# Mutating an antibody Fv against a VRR-NUC domain-containing protein

The target was a VRR-NUC domain-containing protein from Bacteroidota, possibly a single domain of it.

Target sequence: MKSLEGKLQTECFKWFRYAYPKYKKLFYAIPNGGSRNKIEAKNLKLQGVVPGVSDTCLAVPRNGYHGLYIEFKYGKNDLSDDQEEFLDEVKKQGYATAVVWTFDEFEKVITEYLK

The site combined hydrophobic and aromatic residues (Y65, A96, A98, W101, V109, Y113) with charged helix surfaces (E84, D88, K91, K92, E105, K108) and a strand backbone accessible at T97.

Starting Fv: VH: QVQLTESGPGLVAPSQSLSITCTVSGFSLIDNLIHWVRQPPGKGLEWLVVIFVGGNALYNSALKSRLSISKDNSKSQVFLKMNSLQTDDTAMYYCARDPQLEYWGQGTTLTVSS VL: DIELTQSPATLSVTPGDSVSLSCRASQSVGRQLHWYQQKSHESPRLLIKYVTKSLSGIPSRFSGSGSGTDFTLSINSVETEDFGMYFCQQALFSPFTFGGGTKLEIK

A model of the two together, with the target as the first chain:
């Protein structure tokens, strides 16, 4: 079952792939959520899943940045402490970061980043 | 305690170069990035540059041709250089630590005057 | 560049009044909007990060709200120590521009 946040992310990926086919394989999701049983969650942590990692990454350097991480949100949902911490850490390393609640915000972020 | 201290020449003639140093303590430049921000007298804040932990930088595009930034991690120092100074470069110059510029130095005043 | 327009330029108030300071961005910055206070002859001080998240030690009378392009810093029951300049800053893309500031002064 897809959440409203997941539906937004799906529509954003559909648009991205039509608008920037050249970068199709360089914009990807980072699975870091969903319901898990206790054993599966422990195994994912041992395999390197990190709390707060952003939902997506664009692995295209631009304008002095090494790449772009995007966190998707829906409605009144906001950054968790883990998500904020991750964004702060990747900024230190030279990545751009964004948080988007709507398709229009996503489109603007991508078009500005890739200018 | 986290501290940043700016030092610079104070008074410089037009067309000369500025060199200011940010000396930090209580944290490492290997793990933290530094911004420079300036404030002309009685005016607002202008972001200038950030140097990332890896040593690469982003510059304010309006000033990029005149600015350079570097650092020496072992000396805990960040160096800002600005060429071709004009009178409107007169300002207080601050260094500040990201994220979100929580820690600022006290600033150093630069006056560009004949 | 992303422009930030702060209004009003000056707010003259009596201690005890509640105020709202506006910051409007020329394009959406999402939640990457921070608020700073600067008192006379002092360095800026970070008050609120990511629109709503107060720093440790910031009085609870300070709060932030907004999203996208329109943001507000609210000060509930202004105290004499609150007079000074207030700046917003966007941190979405460089240059990481500041607004022009709002001066909060005693009436």
């Amino acid at each position: 079952m897809k959440s409203l946040e997941g539906k937004l992310q799906t529509e954003c990926f559909k648009w991205f792939r039509y608008a920037y086919p050249k970068y199709k394989k360089l914009f990807y999701a980072i699975p870091n959520g969903g319901s898990r049983n206790k054993i599966e969650a422990k195994n994912l942590k041992l395999q390197g899943v990190v709390p707060g990692v952003s939902d997506t990454c664009l692995a295209v350097p631009r304008n002095g940045y090494h790449g772009l991480y995007i966190e998707f949100k829906y409605g009144k949902n906001d950054l968790s402490d883990d998500q904020e911490e991750f964004l702060d850490e990747v900024k230190k390393q030279g990545y751009a970061t964004a948080v988007v609640w709507t398709f229009d915000e996503f489109e603007k972020v991508i078009t500005e980043y890739l200018k | 305690q986290v501290q940043l201290t700016e030092s610079g020449p104070g008074l410089v003639a037009p067309s000369q170069s500025l060199s200011i140093t940010c000396t930090v303590s209580g944290f490492s430049l290997i793990d933290n990035l530094i911004h420079w921000v300036r404030q002309p007298p009685g005016k607002g804040l202008e972001w200038l540059v950030v140097i990332f932990v890896g040593g690469n930088a982003l510059y304010n595009s309006a000033l990029k041709s005149r600015l350079s930034i570097s650092k020496d991690n072992s000396k805990s120092q960040v160096f800002l250089k600005m060429n071709s100074l004009q009178t409107d470069d007169t300002a207080m110059y601050y260094c500040a630590r990201d994220p979100q510029l929580e820690y600022w130095g006290q600033g150093t005043t630069l006056t560009v005057s004949s | 560049d992303i422009e930030l327009t702060q209004s009003p330029a000056t707010l003259s108030v009596t201690p005890g009044d509640s105020v709202s300071l506006s910051c409007r961005a020329s394009q959406s910055v999402g939640r990457q909007l921070h608020w700073y206070q600067q008192k006379s002859h002092e360095s800026p001080r970070l008050l609120i990060k990511y629109v709503t998240k107060s720093l440790s030690g910031i009085p609870s009378r300070f709060s932030g709200s907004g999203s996208g392009t329109d943001f507000t810093l609210s000060i509930n029951s202004v105290e004499t120590e609150d007079f000074g300049m207030y700046f917003c800053q966007q941190a979405l893309f460089s240059p990481f521009t500041f607004g022009g500031g709002t001066k909060l002064e005693i009436k």

Binder residues are marked HC (heavy chain) or LC (light chain), and unmarked residues belong to the target. Numbering is sequential along each chain. All structures were predicted and all outcomes computed at their interfaces, not measured.

## 1. LC F93E + LC S94D

LC F93E + LC S94D scored far below the starting design. No reliable complex was modelled. In CDR-L3, LC F93 had rested against A96, V109, E112 and Y113, while the LC S94 backbone hydrogen-bonded to Y65. Two carboxylates probably suited this largely nonpolar patch poorly, especially beside E112.

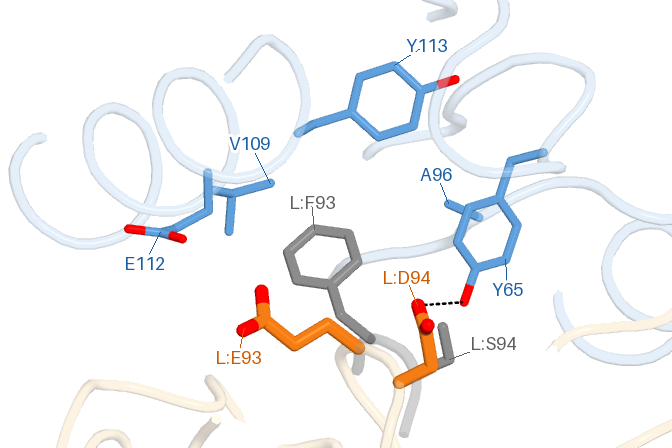
LC F93E + LC S94D near Y65, A96, V109, E112 and Y113, with old side chains gray, new ones orange and target residues blue. Dashes in these pictures mark polar contacts in a single prediction; some don't hold up in repeat predictions, and the text doesn't count them.

## 2. LC Y50D + LC S94V + LC F96A

LC Y50D + LC S94V + LC F96A was predicted to weaken binding. LC Y50 had contacted L79 and E84 and hydrogen-bonded to D88; aspartate instead put a presumably repulsive charge near E84. LC V94 added packing against Y65, LC A96 lost a marginal contact there, and hydrogen bonds elsewhere to L79, D88 and T97 disappeared.

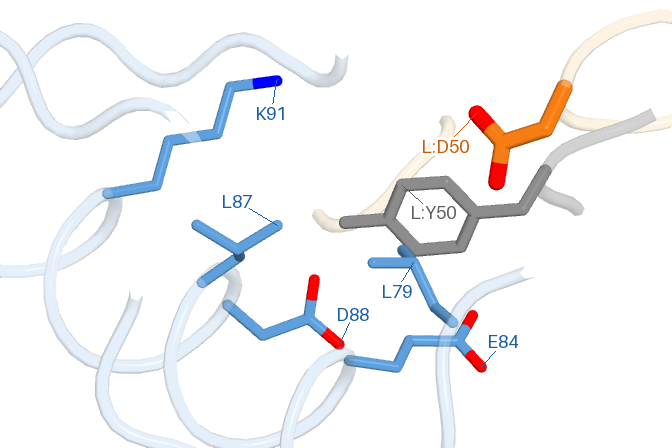
LC Y50D beside L79, E84 and D88.

## 3. LC G30V + LC S94A

With LC G30V + LC S94A, the modelled interaction got stronger, and this candidate became the running best. In CDR-L1, LC G30 had only grazed V99 and W101, whereas valine packed against W101 and E105, plausibly filling empty space. LC A94 kept the backbone hydrogen bond to Y65, which needed no serine hydroxyl. Neither mutation was tested alone.

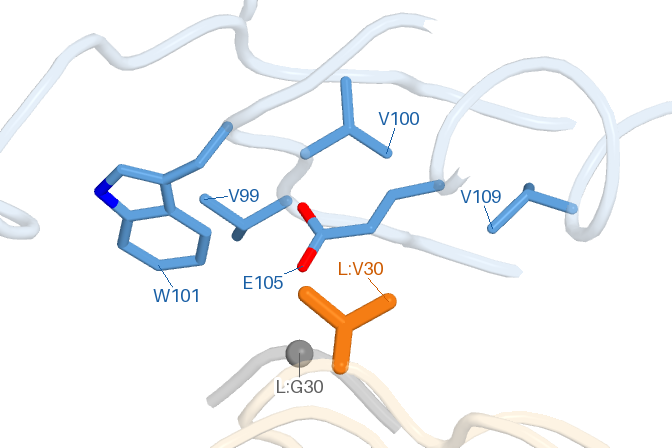
LC G30V beside V99, W101 and E105.

## 4. LC R31S + LC K53R

LC R31S + LC K53R was inferior to the running best by the score. LC R53 retained the lysine's salt bridges to D81 and E84 and added packing and a hydrogen bond to the L79 backbone. LC S31 still touched W101, but LC V30 no longer did. That loss, or removing a positive charge near an acidic surface, may have outweighed the gains.

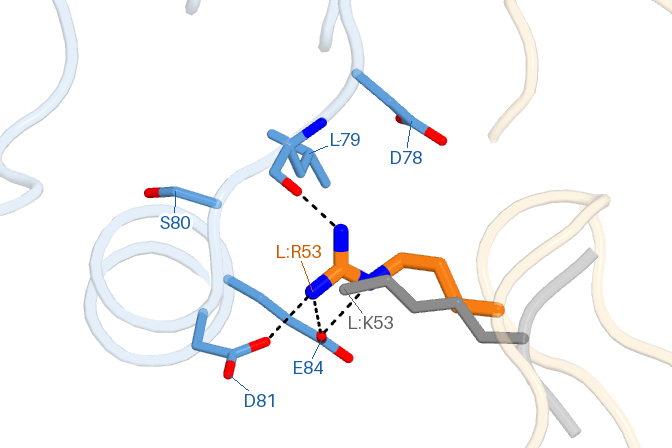
LC K53R with L79, D81 and E84.

## 5. LC K53G + LC L92D

LC K53G + LC L92D was expected to reduce affinity sharply. The Fv could not be placed with confidence. Glycine removed the side chain that had paired with D81 and E84, and aspartate put a charge where leucine had covered A98. Either could have been costly.

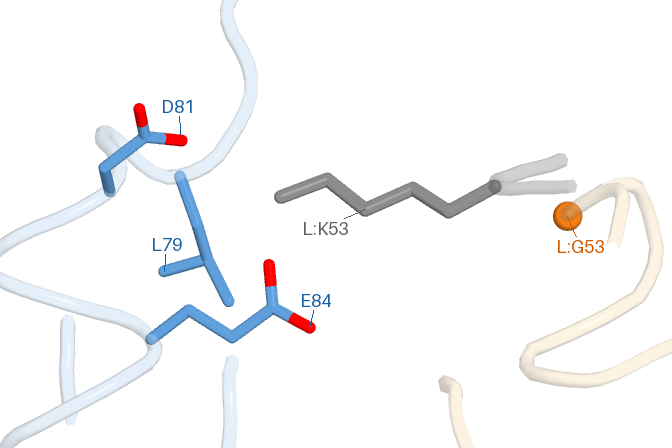
LC K53G with L79, D81 and E84.

## 6. HC L58I + LC L92M

HC L58I + LC L92M scored below the running best. In CDR-H2, HC I58 lay against G64 and Y65 as leucine had. LC M92 exchanged packing on A98 for glancing contacts, suggesting a looser fit. K91 gained a salt bridge to HC D98 but lost its hydrogen bond to LC Y50.

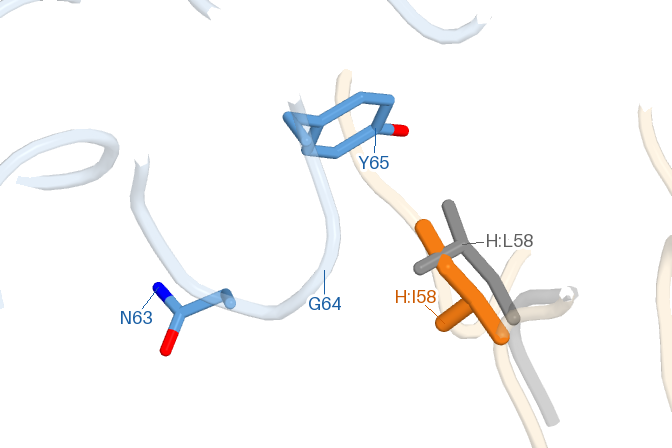
HC L58I next to N63, G64 and Y65.

## 7. HC N32I + LC F93L

For HC N32I + LC F93L, the modelled interaction got much weaker. HC I32 only brushed K92, like the asparagine before it. LC L93 kept contact with Y65, E112 and Y113 but lost A96. Leucine may have filled this patch less fully than an aromatic ring, although that small change alone hardly explained so large a drop.

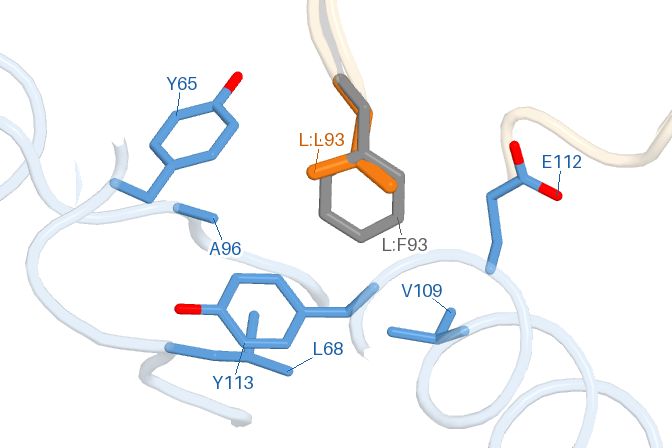
LC F93L among Y65, A96, E112 and Y113.

## 8. HC N32D + LC A94V

HC N32D + LC A94V was predicted to weaken binding greatly. Yet HC D32 turned a marginal contact with K92 into a salt bridge, and LC V94 preserved the backbone bond to Y65. The hydrogen bond from LC Y50 to K91 disappeared, but the contacts left the size of the decline unexplained.

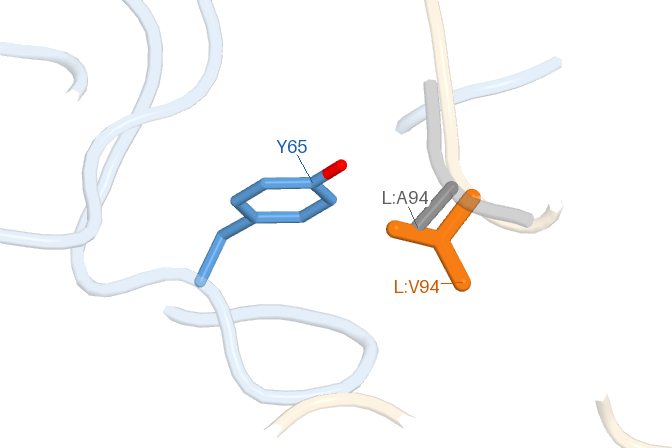
LC A94V beside Y65.

## 9. HC L58V + LC K49R

By the score, HC L58V + LC K49R was far inferior. The shorter HC V58 reached G64 but no longer Y65. In the framework, LC R49 kept the salt bridge to E84 without the lysine's packing. LC Y50 also lost its bond to K91, and new HC contacts with G64, Y65 and K91 apparently did not compensate.

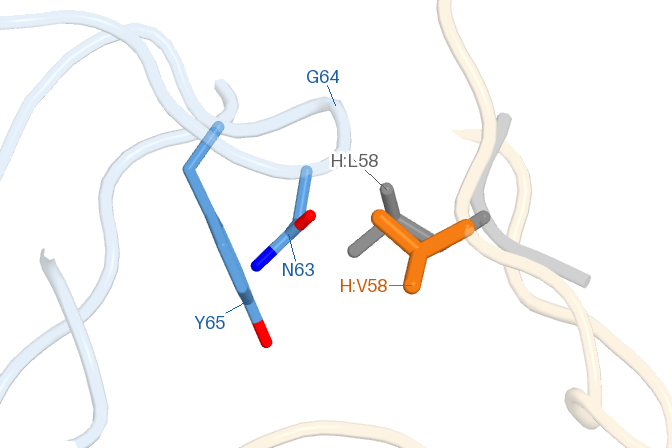
HC L58V next to N63, G64 and Y65.

## 10. HC Q100V + LC V30M

HC Q100V + LC V30M scored far below the running best. In CDR-H3, valine could not replace glutamine's hydrogen bond to D88. LC M30 kept E105 but lost W101, perhaps because a long, flexible chain fitted less snugly. The bond between LC Y50 and K91 was again absent.

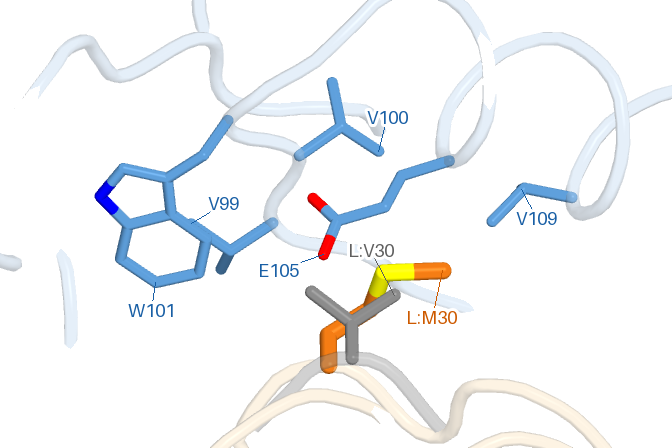
LC V30M near W101 and E105.

## 11. HC D31I + HC N32R + LC V30K

HC D31I + HC N32R + LC V30K was expected to reduce affinity severely. No dependable binding arrangement emerged. The HC D31 backbone had hydrogen-bonded to K92, and making CDR-H1 more positive may have repelled that lysine. LC K30 also put a charge where valine had packed against W101.

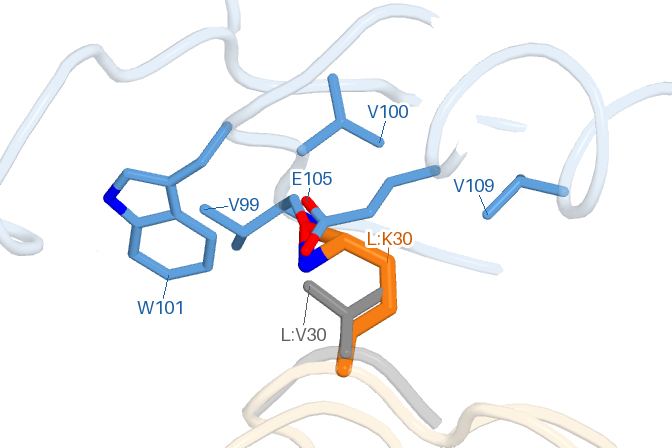
LC V30K near W101, E105 and V109.

## 12. HC L33I + LC Q32R

HC L33I + LC Q32R was predicted to strengthen binding, and both mutations were carried forward. HC I33 maintained packing against K92. LC R32 kept glutamine's bond to the T97 backbone and added one to its side chain, plausibly anchoring the strand better. HC D98 paired with K91, and CDR-L1 reached K108 and V109, although CDR-H3 released D88 and LC V30 left W101.

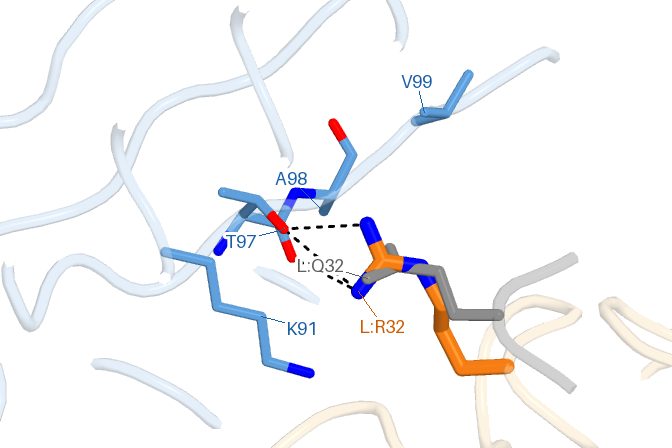
LC Q32R with K91, T97 and A98.

## 13. HC G54D + LC S28R

HC G54D + LC S28R scored below the new running best. HC D54 hydrogen-bonded to H66, where glycine had made no lasting contact, and LC R28 lay against K108 as serine had. Further contacts formed with G64 and K108, while LC F93 lost one with L68. These changes did not readily explain the result.

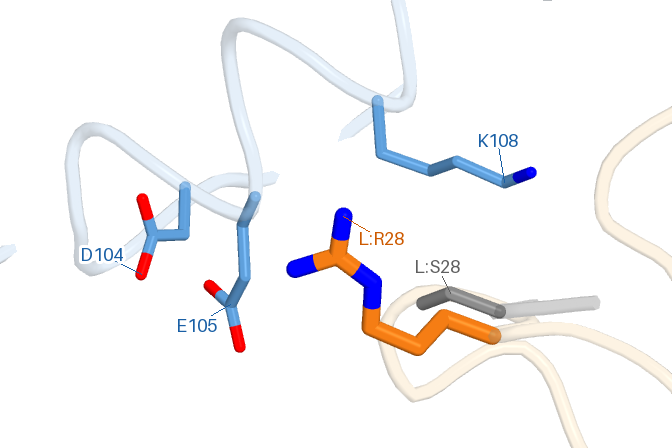
LC S28R beside D104, E105 and K108.

## 14. HC E102K + LC S28R + LC A91G

HC E102K + LC S28R + LC A91G was superior by the score and became the running best. LC R28 retained the K108 contact and added a hydrogen bond to the D104 backbone, while LC Q27 and LC V30 also engaged K108. The other mutated positions made no consistent target contact before or after, though they may have acted through charge or loop shape. Since candidate 13 shared LC S28R, HC G54D may have been the liability there.

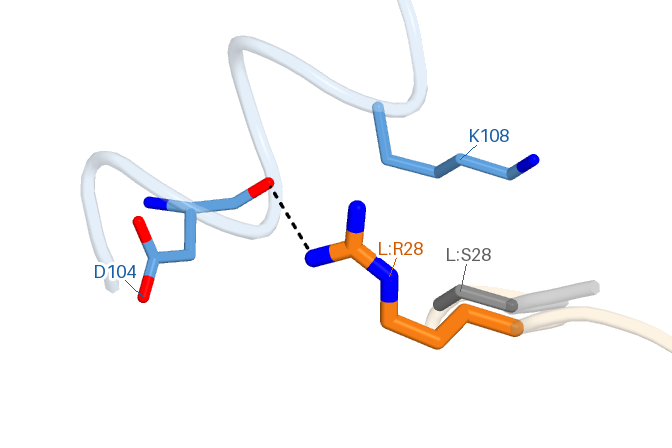
LC S28R beside D104 and K108.

## 15. LC V30I + LC R32D

With LC V30I + LC R32D, the modelled interaction got weaker. LC I30 reached W101 but gave up K108 and V109. LC D32 lost the hydrogen bonds to T97 and paired with K91, which lost its bridge to HC D98. The new salt bridge thus seemed merely to replace an existing one.

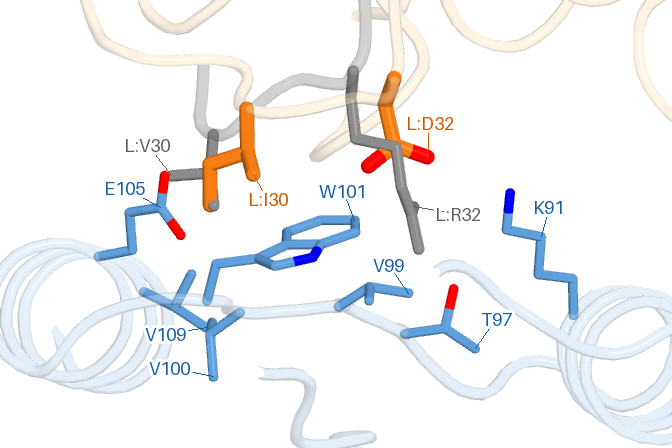
LC V30I + LC R32D with K91, T97, W101 and V109.

## 16. LC R28K + LC R31T + LC R32K

LC R28K + LC R31T + LC R32K was expected to reduce affinity greatly. LC K28 lost the D104 backbone bond and the K108 packing. LC T31 still touched W101 but could not form the salt bridge to E105. LC K32 preserved the T97 bonds, so the other two mutations were the likelier causes.

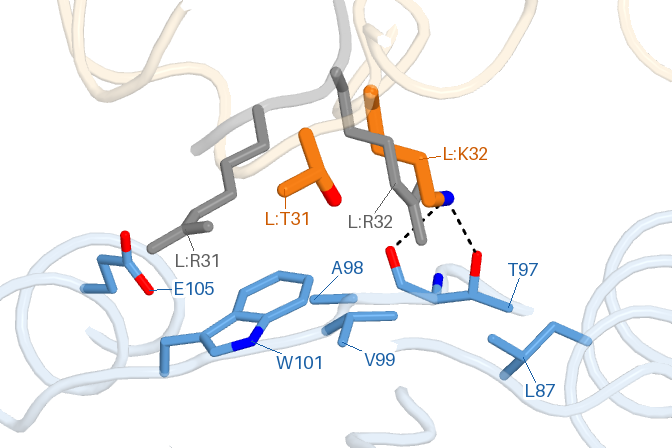
LC R31T + LC R32K with T97, W101 and E105.

## The overall best design

Candidate 14 was best overall and scored far above the start, with a confidently predicted interface. It carried HC L33I + HC E102K + LC S28R + LC G30V + LC Q32R + LC A91G + LC S94A.

Final Fv: VH: QVQLTESGPGLVAPSQSLSITCTVSGFSLIDNIIHWVRQPPGKGLEWLVVIFVGGNALYNSALKSRLSISKDNSKSQVFLKMNSLQTDDTAMYYCARDPQLKYWGQGTTLTVSS VL: DIELTQSPATLSVTPGDSVSLSCRASQRVVRRLHWYQQKSHESPRLLIKYVTKSLSGIPSRFSGSGSGTDFTLSINSVETEDFGMYFCQQGLFAPFTFGGGTKLEIK

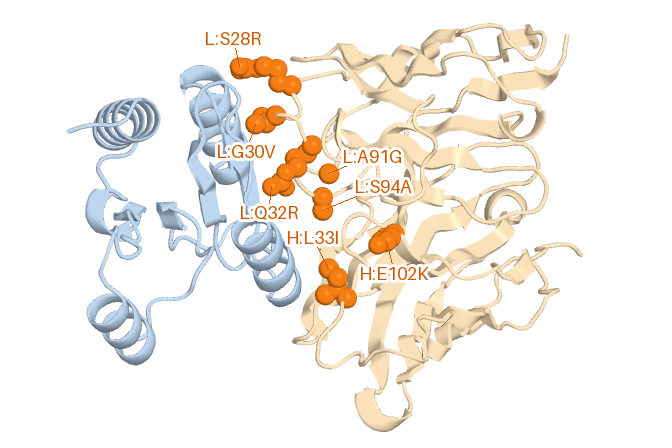
The final complex, with the target pale blue, the binder pale orange and side chains that differ from the start as orange spheres.

## What this target wants from a binder

Mutations always came in groups, so individual preferences remained inferences. In CDR-L1, the predictions favored a compact hydrophobic LC V30 against E105, K108 and V109, surrounded by long, positive hydrogen-bond donors: LC R28 at the D104 backbone, LC R31 at W101 and E105, and LC R32 at T97.

They also favored aromatic LC F93 over Y65, A96 and Y113, small LC A94 with its backbone bonded to Y65, and leucines at HC L58 and LC L92. HC I33, HC F52 and HC V53 supplied nonpolar packing around K92, which also bonded to the HC D31 and HC V53 backbones. Complementary charges joined HC D98 to K91, LC K49 to E84 and LC K53 to D78.

The predictions disfavored candidates that put acids on the LC contact surface, shortened its basic side chains, trimmed HC L58 or LC F93, or replaced HC N32. An added salt bridge or hydrogen bond did not reliably improve predicted binding, particularly when existing contacts were lost.